Researcher: The target is a DUF892 family protein from an Armatimonadota bacterium.

Target sequence: MTTTVIDTPVNAAELPELIRERINRYLDDAIALEAAGVTGLKDMVGEATQPEDAALFQEHLAQTESQKRRLEVRLAELGGTSNKLKDVMNKIGMAATDLLHVGKDSEDKATRNLIQAYSIENAEIATYESLYAAASAVGDTKTALLAREIQAEEELAAKKIFARVSPNASIAIRVGVSEGRH

Starting minibinder: DLDALDRAISTIEAALRVLKDFARANGLDFDDDDFDDLFDNDGNIIGAFLGIAFDFNDDMLEFLRELRERRQ

Predicted structure:
């Protein structure tokens, strides 16, 4: 008799189902995470002041949409359905309604967006490493492989985004100096 | 096996520390017992994102710790 939080006499026939239900919850979370990313990247594309950065965000937006689709396929393969996406999209929609573009500060916002995107990518890298480890530990090789594939894509995106931070900060300083007093 | 579970638990614990650092770097305040603060404190995309990521990692950590207890 166990005294754990899952305090059940779980027979062997039920353990694979319990694992599948947990993996489905994690896939649902990952889908919601990528959906939040899609919304953020769309805004960053429109707010970018440099063509290179708009192209970078557009490229990563396409990657993020592909990641979301691949996660949805895997969830469906396991018989799961997405439950968190509506809640996340509602919260994102509420947050986005308060955003205003101020042309005067657009270069500072562009630099901040790159820093925020970099932070998001590193949070994703950590989360997919966790998903890889968890899926591997419970023998879900397909989910583990998918997590590793997405993680590699996020690592490359993070590297590209970080490389744009210093150029954008330099541009923001130069624009600020030419428009304002010293 | 038990070594794989221990490595996965350690990885997720490290991921949670990383997420806490990112929350603080973005001006979000929370404690370890209340991940809903990240969702409710921030009406922007970063807060929603970090709240999802916290829930994700916390659920995985709890589940793997339970599996590890069963394997002992």
């Amino acid at each position: 008799m166990t005294t754990t939080v899952i305090d059940t006499p779980v027979n062997a026939a039920e353990l694979p189902e319990l694992i599948r239900e947990r993996i489905n919850r994690y896939l649902d979370d990952a889908i919601a995470l990528e959906a939040a990313g899609v919304t953020g990247l769309k805004d960053m594309v429109g707010e970018a002041t440099q063509p290179e950065d708009a192209a970078l965000f557009q490229e990563h937006l396409a990657q993020t949409e592909s990641q979301k689709r691949r996660l949805e396929v895997r969830l469906a393969e396991l018989g799961g359905t997405s439950n968190k996406l509506k809640d996340v999209m509602n919260k994102i929609g509420m947050a986005a309604t308060d955003l205003l573009h101020v042309g005067k500060d657009s270069e500072d916002k562009a630099t901040r967006n790159l820093i925020q995107a970099y932070s998001i990518e590193n949070a994703e890298i950590a989360t997919y490493e966790s998903l890889y480890a968890a899926a591997s530990a419970v023998g879900d090789t397909k989910t583990a492989l998918l997590a590793r594939e997405i993680q590699a894509e996020e690592e490359l995106a993070a590297k590209k985004i970080f490389a744009r931070v210093s150029p954008n900060a330099s541009i923001a300083i130069r624009v600020g100096v030419s428009e304002g007093r010293h | 096996d038990l070594d794989a579970l221990d490595r996965a638990i350690s990885t997720i614990e490290a991921a949670l520390r990383v997420l806490k650092d990112f929350a603080r770097a973005n001006g979000l305040d929370f404690d370890d017992d209340d991940f809903d603060d990240l969702f409710d404190n921030d009406g922007n995309i970063i807060g929603a994102f970090l709240g999802i990521a916290f829930d994700f990692n916390d659920d995985m950590l709890e589940f793997l710790r339970e599996l590890r207890e069963r394997r002992q």

Modeller: All structures and binding outcomes here come from prediction, not measurement.

Researcher: What does the first trial, A4Q+N26E on the binder's first helix, do?

Modeller: Predicted affinity increases. Alanine only grazes target A137, whereas the longer glutamine rests against it, which may help. Binder E26 stays marginal beside target Q116, and binder F63 loses target Y26. Neither swap can take sole credit, and both enter the running best.

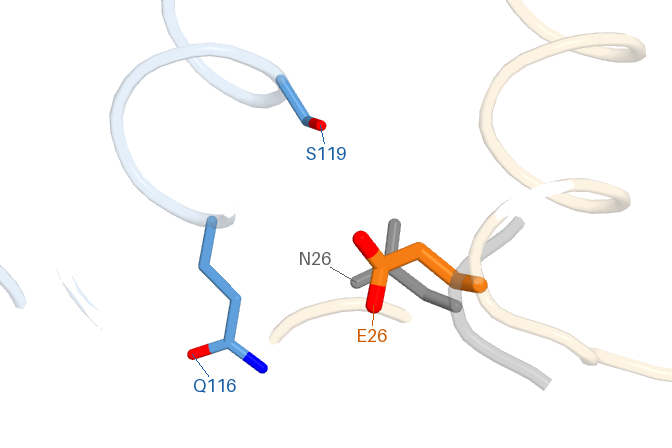
N26E near Q116 and S119, with the old side chain gray, the new one orange and target residues blue. Throughout, dashed lines are the polar contacts of just the one model drawn; the description keeps to bonds found in a majority of the models.

Researcher: And I46L+F63I, on the third helix?

Modeller: The modelled interface deteriorates sharply. Leucine keeps target I120 but loses Q116, while isoleucine keeps target R22 but loses I19. Packing thins at both sites, so either swap could be responsible.

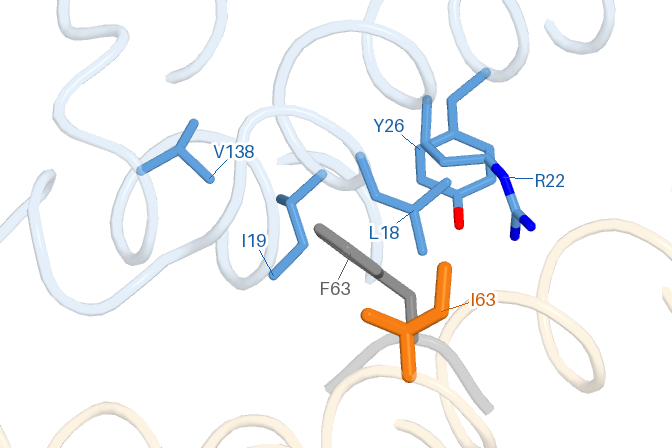
F63I with target L18, I19, R22 and Y26.

Researcher: How does F49D+F63L fare?

Modeller: It scores far below the running best, with no reliable placement on the target. Binder F49 normally sits against target L33, I120, A123 and E124. Aspartate would put a negative charge among hydrocarbon groups and beside a glutamate, a plausible penalty, though F63L may contribute.

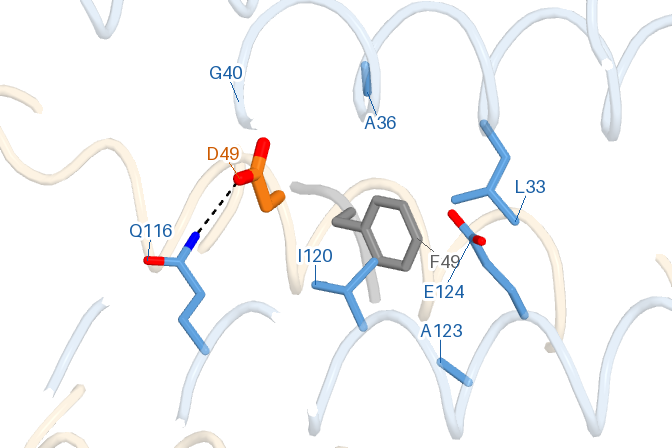
F49D with target L33, I120, A123 and E124.

Researcher: What about M60W, also on the third helix?

Modeller: It is predicted to bind much more weakly. Methionine fits against target Y26, S130, L131 and A134. Tryptophan gives up S130 and reaches I23 and V138. Despite that reach, its rigid rings may suit the space less well than a flexible chain.

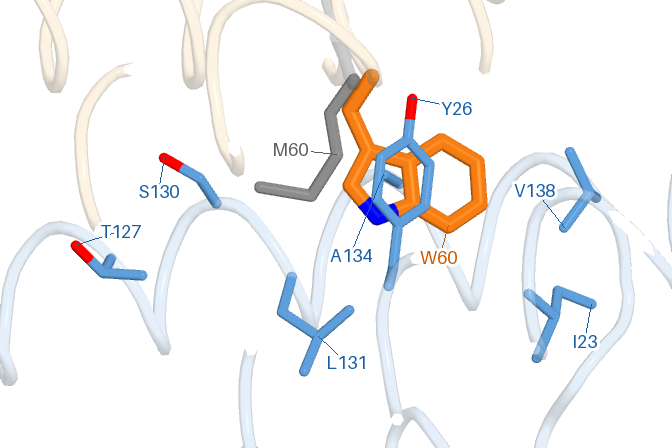
M60W with target I23, Y26, S130, L131, A134 and V138.

Researcher: And F63M by itself?

Modeller: Predicted affinity decreases. Methionine keeps target R22 and picks up Y26 and V138, but lets go of I19. The flat phenyl ring probably covers I19 and the arginine's hydrocarbon stem better.

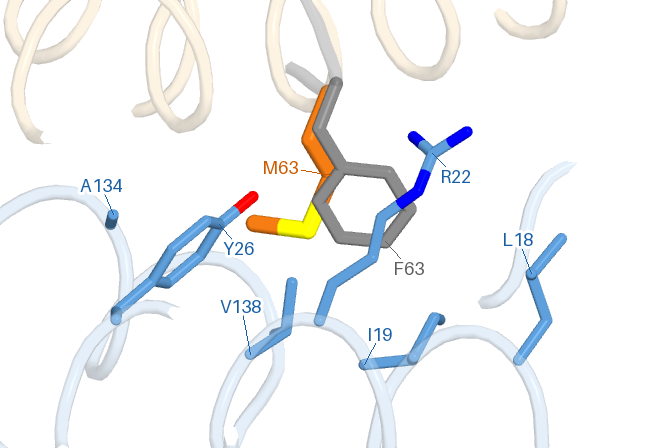
F63M with target I19, R22, Y26 and V138.

Researcher: What happens with F56L, midway along that helix?

Modeller: The modelled interface improves. Leucine retains phenylalanine's contacts with target Y26, D29, A30 and T127, dropping only L131. A smaller hydrophobic group may settle more comfortably here, although the contacts alone don't explain the gain. F56L joins the running best.

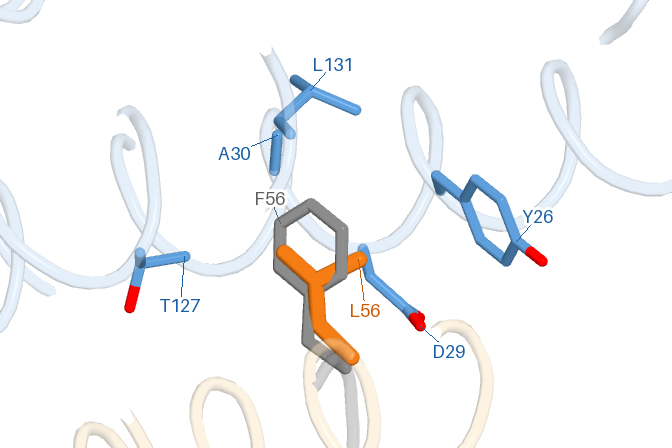
F56L with target Y26, D29, A30, T127 and L131.

Researcher: How about I46V?

Modeller: Predicted affinity is essentially unchanged. The shorter valine still touches target Q116 but no longer I120, suggesting that this contact is dispensable. The running best keeps isoleucine.

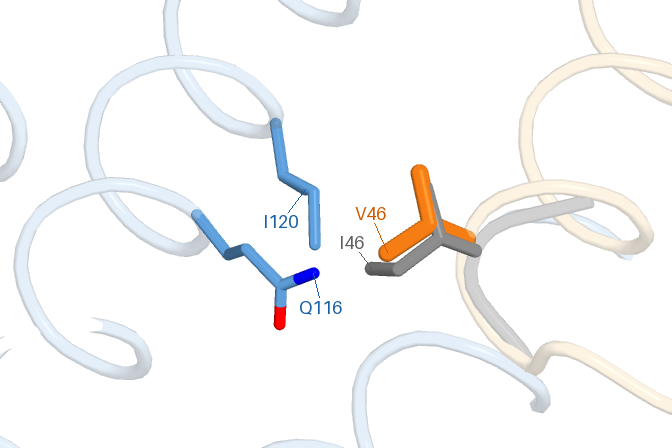
I46V with target Q116 and I120.

Researcher: What does F22M do on the first helix?

Modeller: It is predicted to impair binding. Methionine keeps target S119 and A123 but trades I120 for N122. Binder E26 moves its hydrogen bond from target Q116 to S119, and binder V18 loses target A126. The ring may seat this helix more securely.

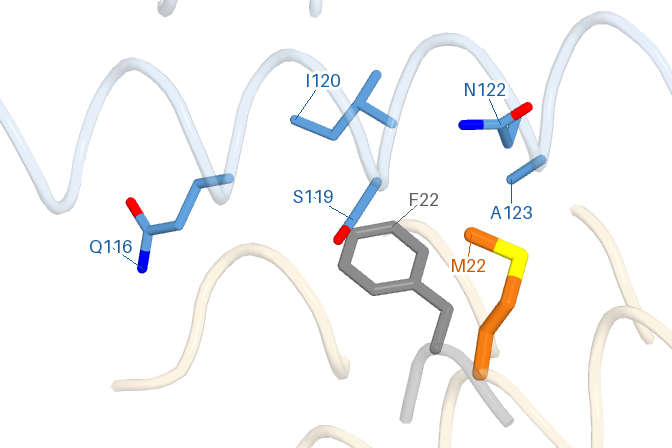
F22M with target S119, I120, N122 and A123.

Researcher: And F49I?

Modeller: It scores about level with the running best. Isoleucine holds target L33 and I120, exchanging A123 and E124 for A36, while binder D55 loses its salt bridge to target K84. An aromatic ring seems optional here, but the swap isn't kept.

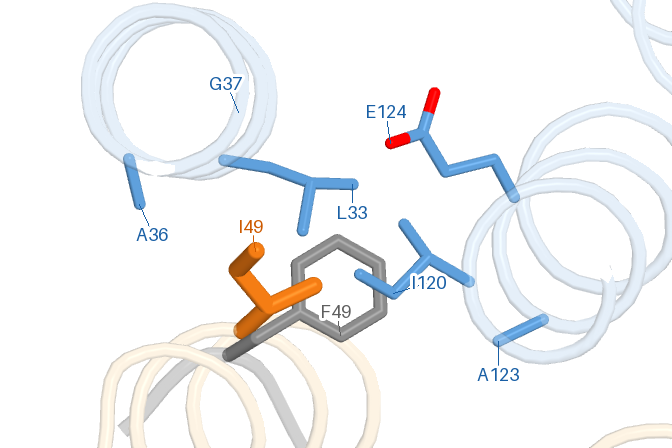
F49I with target L33, A36, I120, A123 and E124.

Researcher: What comes of Q4M+I46V?

Modeller: The modelled interface neither improves nor deteriorates appreciably. Methionine adds target S136 to glutamine's contact with A137, and valine again loses I120. Since I46V alone is neutral, position 4 apparently accepts either long side chain. Neither swap carries forward.

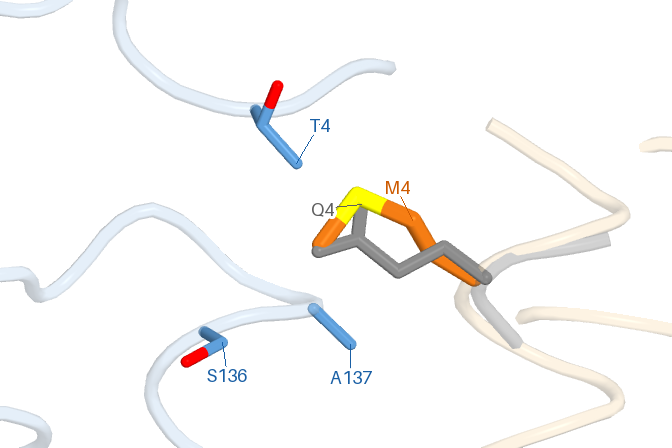
Q4M with target S136 and A137.

Researcher: How does F63G turn out?

Modeller: Predicted affinity decreases steeply. In the running best, the ring covers target L18, I19 and R22, whereas glycine hardly meets the last two. Removing the side chain likely leaves this patch exposed, and glycine may also loosen the binder's helix.

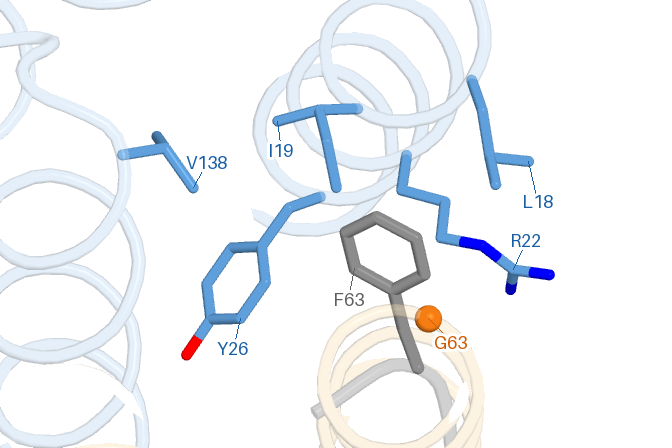
F63G with target L18, I19 and R22.

Researcher: And D1T, in the loop at the binder's start?

Modeller: It scores below the running best. Neither residue touches the target consistently, so direct contacts offer no explanation. Binder Q4 does lose target A137, hinting at an indirect effect on the start of the helix.

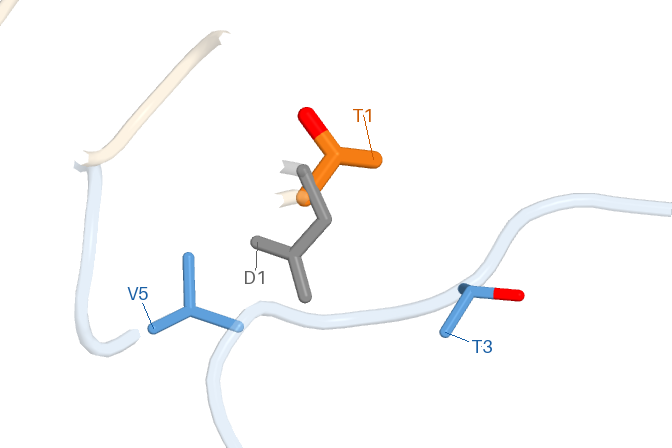
D1T with target T3 and V5.

Researcher: What about I12Y, on the first helix?

Modeller: It is predicted to impair binding severely. Isoleucine lies against target S130, but tyrosine meets A126 instead, and the binder shifts position. Binder Q4 loses target A137, and binder A8 and T11 lose target A133. The large ring probably cannot fit where the helices lie so close.

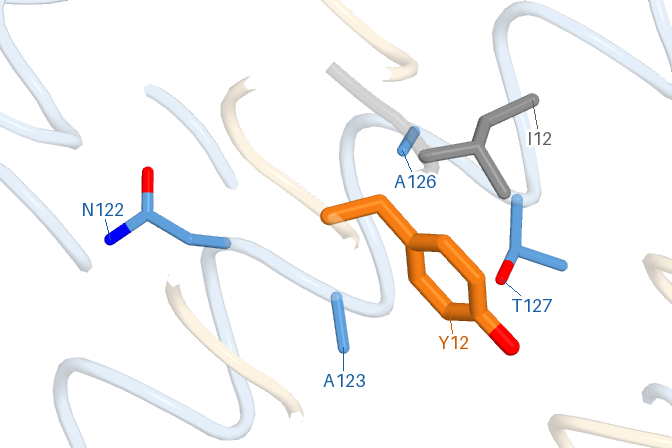
I12Y with target A123, A126 and T127, the old binder laid onto the new pose.

Researcher: How does E26S+F63E do?

Modeller: The modelled interface deteriorates greatly. Serine lacks binder E26's hydrogen bond to target Q116 and only brushes S119. Glutamate at 63 forms a salt bridge with target R22 and touches Y26, but abandons L18 and I19. The charge pair seemingly cannot offset the combined losses.

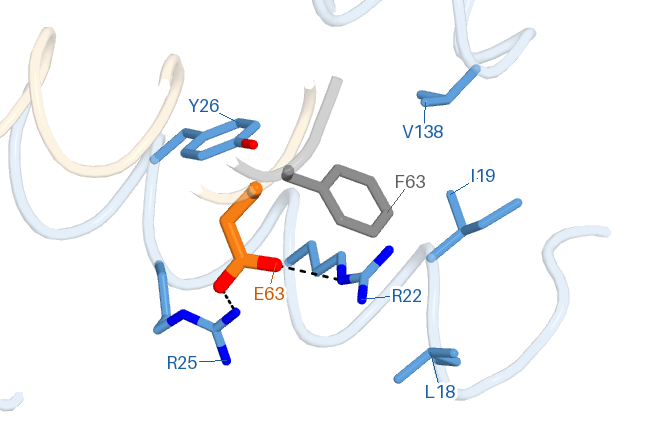
F63E with target L18, I19, R22 and Y26.

Researcher: And I52L, on the third helix?

Modeller: This design is predicted to bind more weakly. Leucine keeps target L33 and V88 but misses A32. Binder D55's salt bridge to target K84 and binder E26's hydrogen bond also disappear. The two side chains are the same size, so where they branch probably matters.

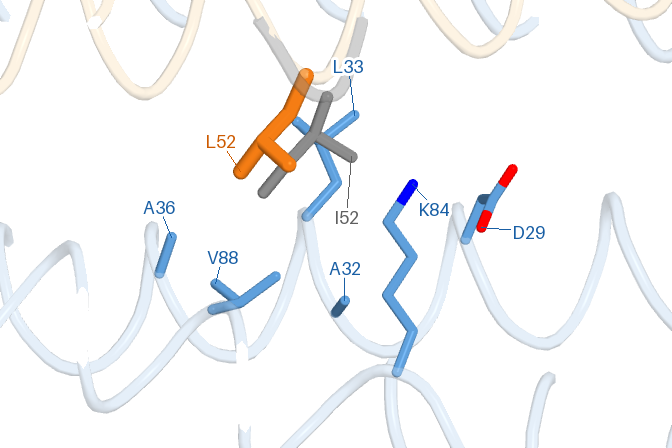
I52L with target A32, L33, K84 and V88.

Researcher: What does L56V+R71A give?

Modeller: A large decrease in predicted affinity. Valine keeps target Y26 and D29 but falls short of leucine's contacts with A30 and T127. Position 71 has no lasting target contact either way. That points toward an underfilled site at 56, without excluding an effect of R71A.

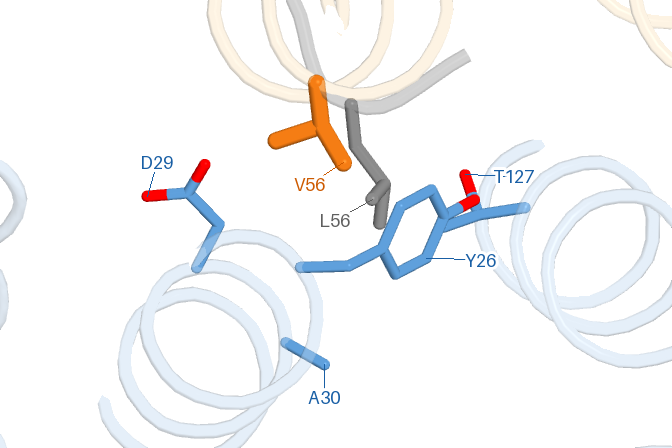
L56V with target Y26, D29, A30 and T127.

Researcher: And F63H+E66Q?

Modeller: The pair scores far below the running best, and its position on the target is uncertain. Histidine is more polar than phenylalanine and may suit target L18 and I19 poorly. Glutamine also removes a negative charge near target R22, which binder E66 only skims, so the cause is unresolved.

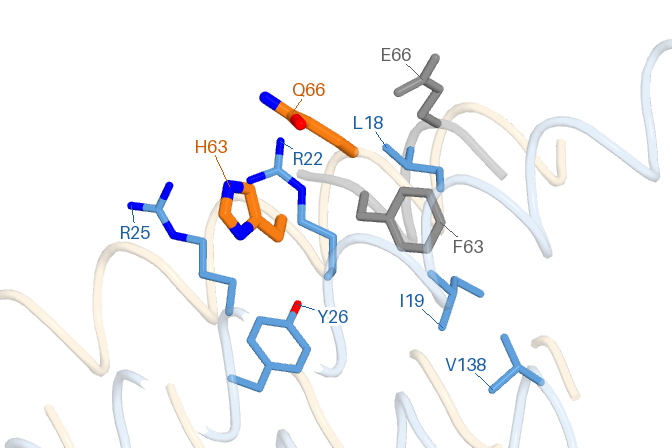
F63H+E66Q with target L18, I19, R22 and R25.

Researcher: What about F49M+E66G?

Modeller: It is predicted to bind far more weakly. Methionine keeps target L33 and I120 and trades A123 and E124 for A36 and G37, while glycine loses the faint contact with target R22. Isoleucine makes a similar trade at no evident cost, so glycine may be weakening the helix, but neither swap appears alone.

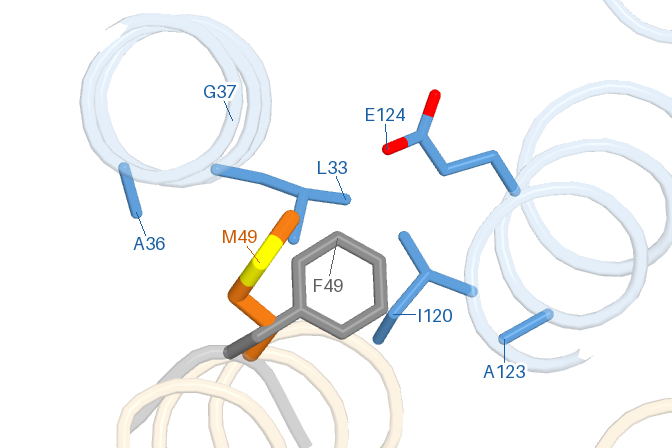
F49M with target L33, A36, G37, I120, A123 and E124.

Researcher: Which design is best overall?

Modeller: The one carrying A4Q+N26E+F56L. It scores far above the start, and its interface is predicted with confidence.

Final sequence: DLDQLDRAISTIEAALRVLKDFARAEGLDFDDDDFDDLFDNDGNIIGAFLGIAFDLNDDMLEFLRELRERRQ

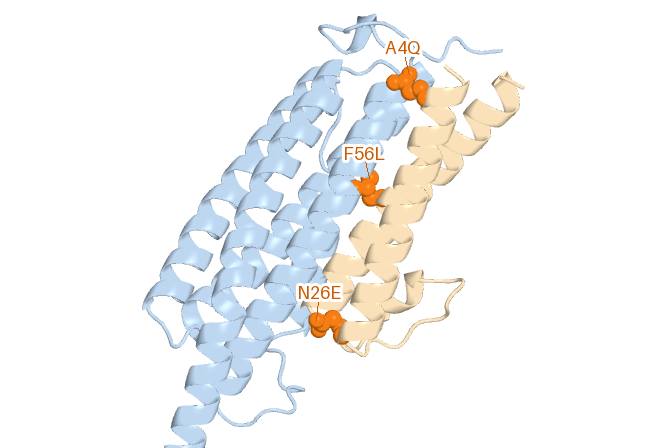
The final complex, with the target pale blue, the binder pale orange and the side chains that differ from the start as orange spheres.

Researcher: What does this target want from a binder?

Modeller: The predictions favor closely fitted hydrophobic side chains along the binder's first and third helices. On the third, they favor phenylalanine at 63 over target L18, I19 and R22, methionine at 60 against L131 and A134, leucine at 56 against A30 and T127, and isoleucine at 52 against A32, L33 and V88. Position 49 takes phenylalanine or isoleucine, and 46 isoleucine or valine.

On the first helix, they favor isoleucine at 12 beside target S130 and phenylalanine at 22 against I120 and A123, with glutamine or methionine at 4 reaching A137. Polar links accompany this packing in the final model: binder E26 to target Q116, binder N57 to target T127 and S130, binder D55 to target K84, and binder D59 to target R22 and R25.

The predictions argue against bulky rings at 12 or 60, replacing F63, and threonine at 1. Less certainly, because those swaps come in pairs, they disfavor a negative charge at 49, valine at 56 and glycine at 66.